Researcher: A phenylalanine on a short helix sits beside a stretch of strands and loops at this site on the sugar 3,4-ketoisomerase QdtA cupin domain-containing protein from Nitrosomonadales. The binder is a nanobody, numbered sequentially rather than by an antibody scheme.

Target: MDKQLIQRVKLLDLVCNEDDRGSLVVIEEQDNLPFIPKRIFFINVHSSSSVRAGHSSSSEELIVAVNGAVTIDLDNGEQQISLRLEEKNKALWLRPGVWLKLTEFTPGTILLVAASILFSETQYFKKPQRLSVD

Starting nanobody: QVQLQESGGGLVQPGGSLRLSCAASGLLVYFAWASWYRQAPGKERELVATTGPSPSNTQYADSVKGRFTISRDNAKNTVSLQMNSLKPEDTAVYYCNLGDIFDDPDTDYWGQGTQVTVSS

How do they meet?

Modeller: The structures are computed, and every statement about binding is a prediction from them, not a measurement. That phenylalanine, target Phe119, touches binder Tyr30 and Phe31 in CDR1, Pro53 in CDR2, and Ile101 and Phe102 in CDR3. CDR2 also lies along target Gln123 and Tyr124, while CDR3 makes backbone hydrogen bonds with target Val51, Ala53 and His55.

Researcher: What does the first round, G99E/F102W, do?

Modeller: Predicted affinity increases, so this becomes the parent. Where glycine had no lasting contact, binder Glu99 forms a salt bridge with target Lys126. Trp102 leaves target Phe119, keeps Phe41, reaches Ile43, Ala53, His55 and Glu61, and hydrogen-bonds to Tyr124 and Arg52. The larger indole probably fills this recess better, though either mutation could supply the gain.

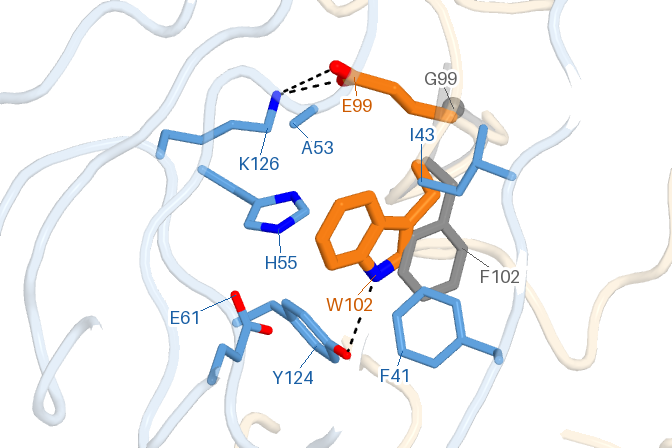
G99E/F102W, with old side chains gray, new ones orange, and target residues including Phe41, His55, Tyr124 and Lys126 blue. Throughout, dashed lines are the polar contacts of just the one model drawn; only those that persist from model to model count as bonds in the text.

Researcher: And W33R/S54A/E99G/W102F?

Modeller: Predicted affinity decreases. The reversions remove the salt bridge and the indole's contacts. In CDR1, Trp33 lay against target Tyr124, Phe125 and Lys126, whereas arginine only grazes that like-charged lysine. Binder Ala54 keeps serine's contacts.

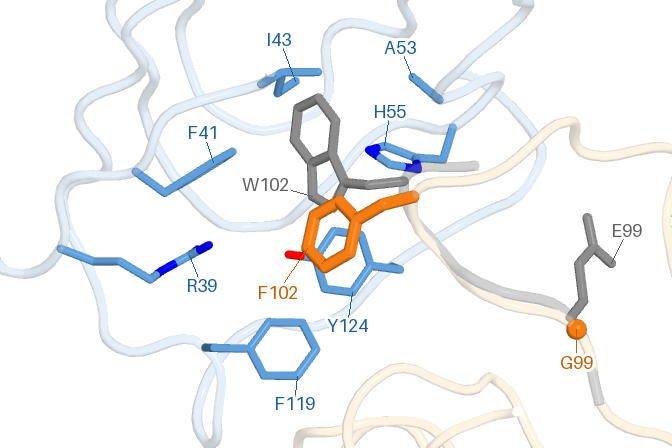
E99G/W102F near target Phe41, His55 and Phe119.

Researcher: What about Y30R/N57D/D103Y/D104A?

Modeller: There is a large decrease in predicted affinity. Binder Arg30 scarcely reaches target Phe119, and Asp57, lacking asparagine's amide donor, loses the hydrogen bond to target Tyr124's backbone. Binder positions 103 and 104 lose their backbone bonds to target Ala53 and Val51. New contacts elsewhere in CDR3 apparently cannot compensate.

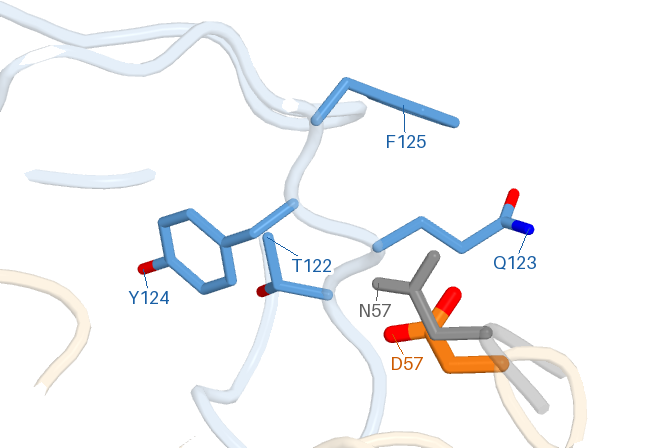
N57D beside target Gln123 and Tyr124.

Researcher: How does F31A/P53T/S54K/W102L fare?

Modeller: Predicted affinity decreases sharply, and no reliable binding arrangement emerges. Removing the aromatic rings facing target Phe119 and Phe41 is a plausible cause, but there are no trustworthy new contacts to check.

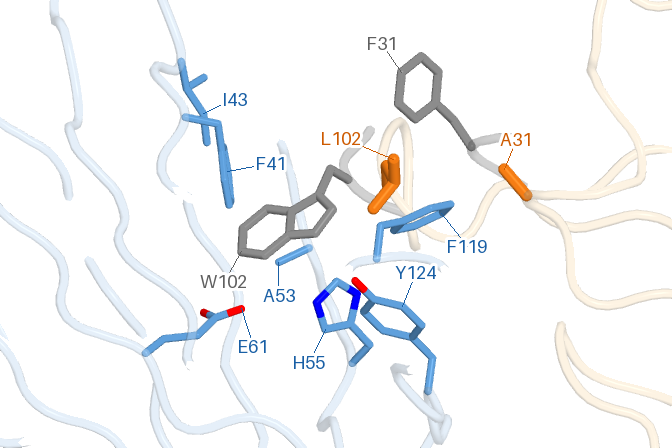
F31A/W102L with target Phe41, His55 and Phe119.

Researcher: Y30K/F31W/S54D/S56I?

Modeller: This round decreases predicted affinity. Binder Lys30 and Trp31 still touch target Phe119, but Ile56 loses serine's hydrogen bonds to target Gln123. Binder Asp54 shifts from target Glu121 and Thr122 to Gln123, perhaps repelled by the glutamate.

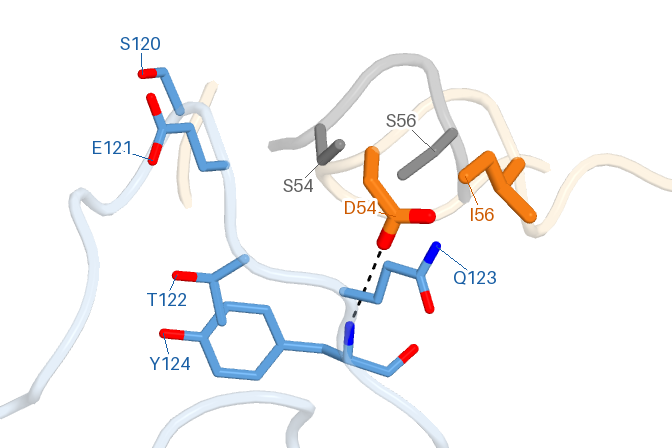
S54D/S56I alongside target Glu121, Thr122 and Gln123.

Researcher: What happens with G52Q/P53T?

Modeller: Predicted affinity increases, and both CDR2 mutations join the parent. Binder Gln52 rests on target Tyr124 and hydrogen-bonds to its backbone, where glycine made no steady contact. Binder Thr53 keeps target Phe119 and trades Tyr124 for Ser120. The amide reaching a backbone partner may explain the gain, though it is not tested alone.

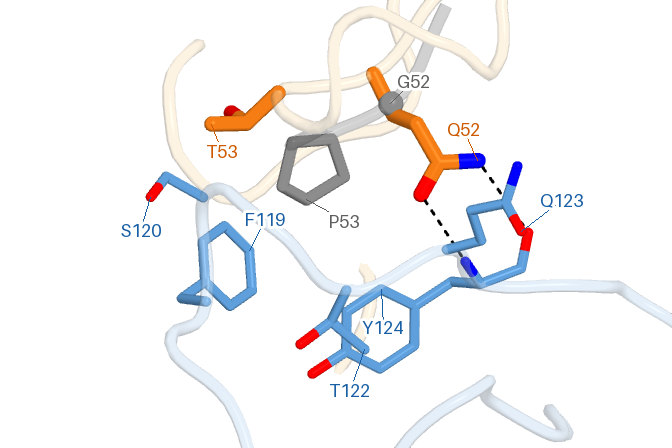
G52Q/P53T with target Phe119, Ser120 and Tyr124.

Researcher: And I101L/W102Y?

Modeller: Predicted affinity decreases greatly. Binder Leu101 retains the backbone bond to target His55 but no longer packs against it. Tyr102 hydrogen-bonds to target Arg39 and touches Phe41 and Phe119, abandoning Ile43, Ala53, His55 and Glu61. Like phenylalanine, it seems unable to fill the indole's space.

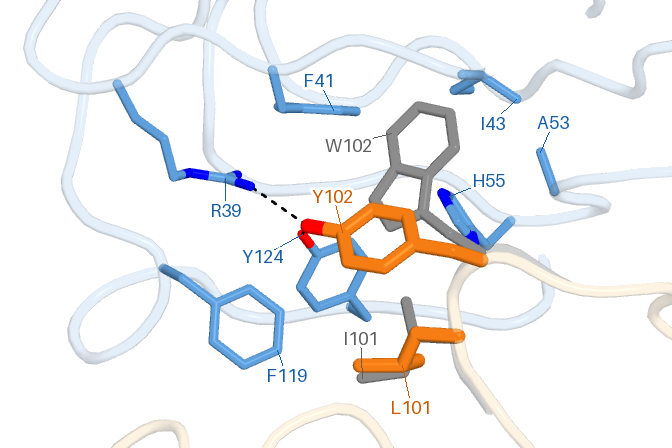
I101L/W102Y among target Arg39, Phe41, His55 and Phe119.

Researcher: What does Y30G/F31L give?

Modeller: A steep decrease in predicted affinity. Binder Leu31 still meets target Phe119, but Gly30 hardly does. That phenyl ring loses two aromatic neighbours, and glycine may also loosen CDR1.

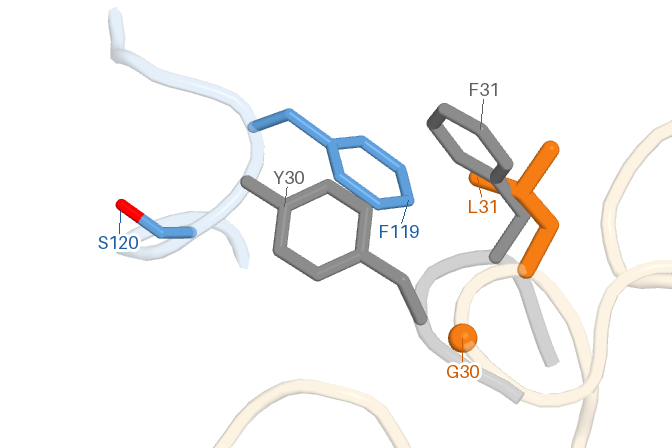
Y30G/F31L beside target Phe119 and Ser120.

Researcher: How about F31V/D104E?

Modeller: Predicted affinity decreases markedly. The shorter binder Val31 only brushes target Phe119. Glu104 preserves the charge but loses the backbone bond to target Val51, so its extra length may disturb the loop. Binder Trp102 also loses its hydrogen bond to target Tyr124.

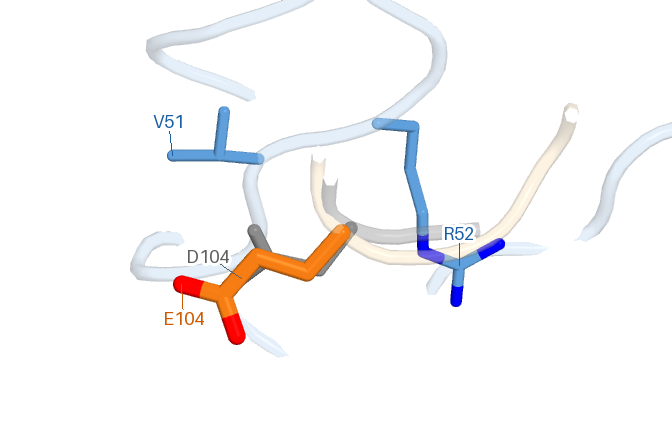
D104E near target Val51 and Arg52.

Researcher: And F31H/D104Y?

Modeller: Again predicted affinity decreases sharply. Binder His31 keeps contact with target Phe119, while Tyr104 keeps the bond to target Val51 and adds packing on Arg52, Gly54 and Lys101. Those contacts do not explain the result. The cost may be indirect, since binder Trp102 loses its contact with target Glu61 and its bond to Tyr124.

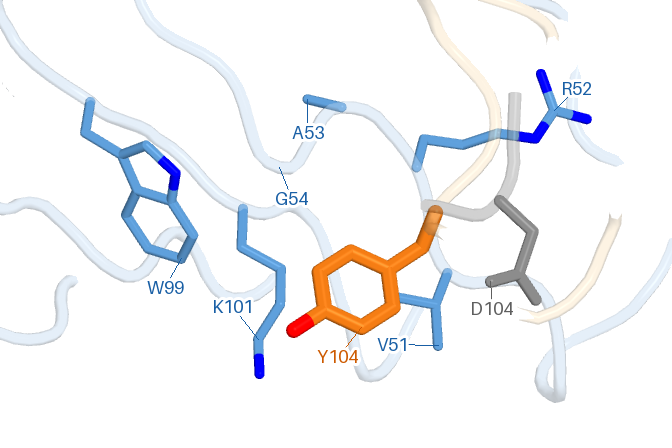
D104Y with target Val51, Arg52, Gly54 and Lys101.

Researcher: What comes of Y30W/E99P?

Modeller: Predicted affinity decreases by a wide margin. Proline cannot form the salt bridge to target Lys126 and may distort CDR3. Binder Trp30 touches target Arg39 and Phe119, but binder Phe31 loses its hold on that ring, possibly crowded out.

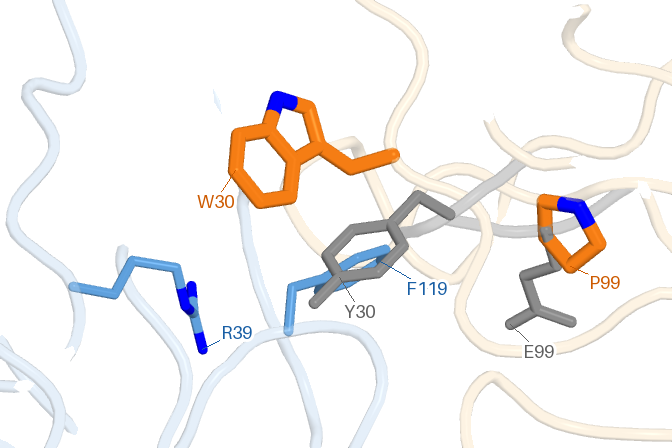
Y30W/E99P with target Arg39 and Phe119, the old binder superimposed on the new pose.

Researcher: F31G/I101T/D104N/P105S?

Modeller: The decrease in predicted affinity is large, and the nanobody cannot be placed with confidence. In the parent, binder Phe31 covers target Phe119, Ile101 meets target His55 and Tyr124, and Pro105 lies along target Val51 to Gly54. Smaller or more polar replacements presumably remove too much packing.

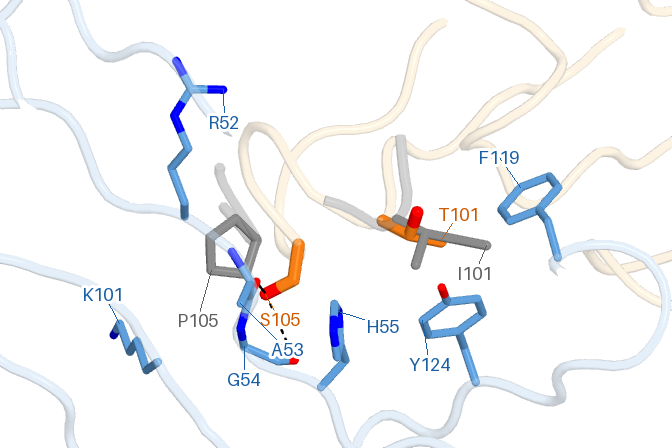
I101T/P105S with target Arg52, Gly54, His55 and Tyr124.

Researcher: What about T53P/S54A/E99G/W102Y?

Modeller: Predicted affinity decreases strongly. The bridge to target Lys126 disappears, and binder Tyr102 again settles on target Phe41 and Phe119. It hydrogen-bonds to target Arg39 and Tyr124, hinting that polar bonds do not replace the indole's packing. The CDR2 mutations also thin the contact with the target helix.

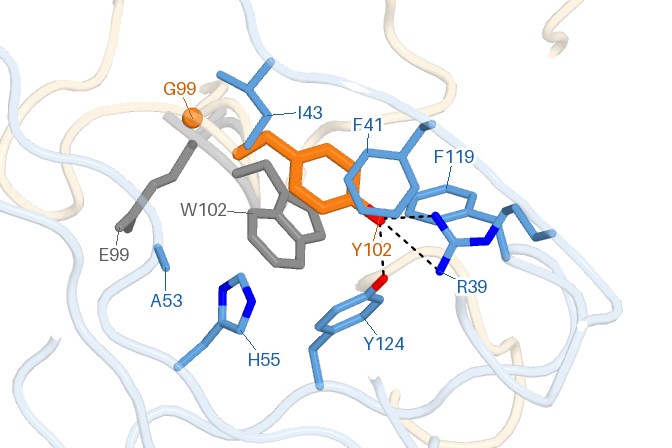
E99G/W102Y near target Arg39, Phe41, Phe119 and Tyr124.

Researcher: How does Q52Y/S54F do?

Modeller: It brings a large decrease in predicted affinity. Binder Tyr52 loses glutamine's bond to the backbone of target Tyr124 and barely reaches that residue. Binder Phe54 spreads over target Ser120, Glu121 and Gln123, but this apparently does not offset the loss.

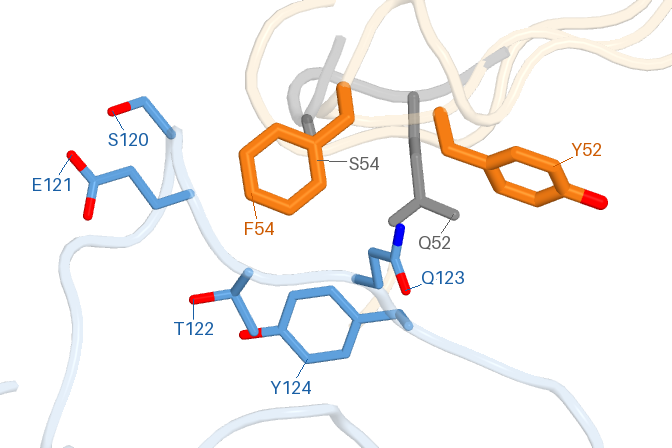
Q52Y/S54F along target Ser120 to Tyr124.

Researcher: And A32S/T53A/N57F/D100E?

Modeller: Predicted affinity increases, making this the parent. Binder Phe57 gives up the hydrogen bond to target Tyr124 and lays its ring against Thr122 and Gln123. Binder Ala53 keeps target Phe119 but loses Ser120, and the unchanged binder Asp103 gains a salt bridge with target Arg52. Binder Ser32 and Glu100 make no lasting target contact. The new packing and charge pair may both help, but no single mutation can be credited.

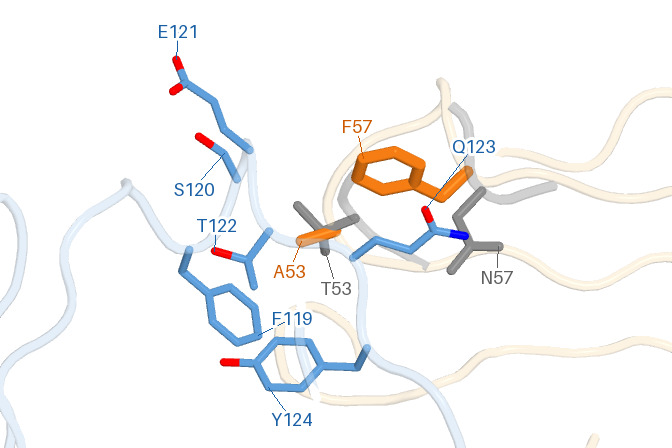
T53A/N57F with target Phe119, Thr122, Gln123 and Tyr124.

Researcher: Which design is best overall?

Modeller: That one, carrying A32S/G52Q/P53A/N57F/G99E/D100E/F102W. Its predicted affinity is far above the starting design's, and its interface is modelled with confidence.

Final nanobody: QVQLQESGGGLVQPGGSLRLSCAASGLLVYFSWASWYRQAPGKERELVATTQASPSFTQYADSVKGRFTISRDNAKNTVSLQMNSLKPEDTAVYYCNLEEIWDDPDTDYWGQGTQVTVSS

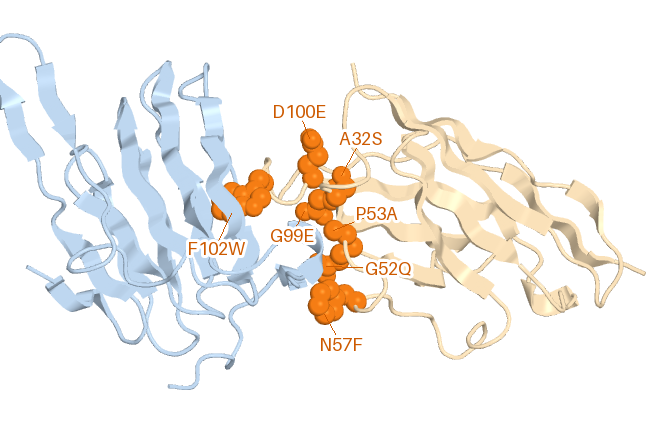
The final complex, with the target pale blue, the binder pale orange and side chains that differ from the start as orange spheres.

Researcher: What does this target want from a binder?

Modeller: The mutations come in groups, so individual preferences are inferences. The predictions favor tryptophan at binder position 102 for the recess around target Phe41 and His55, and glutamate at 99 opposite target Lys126. They favor keeping binder Ile101, Asp103, Asp104 and Pro105, which hold CDR3 along target Val51 to His55.

In CDR1, they favor aromatic Tyr30 and Phe31 around target Phe119, with Trp33 across target Tyr124 to Lys126. In CDR2, they favor glutamine's amide at 52, a small residue at 53 and possibly phenylalanine at 57.

They disfavor shrinking binder Trp102, removing Glu99's charge, or replacing Tyr30, Phe31 or Asp104, even with similar side chains.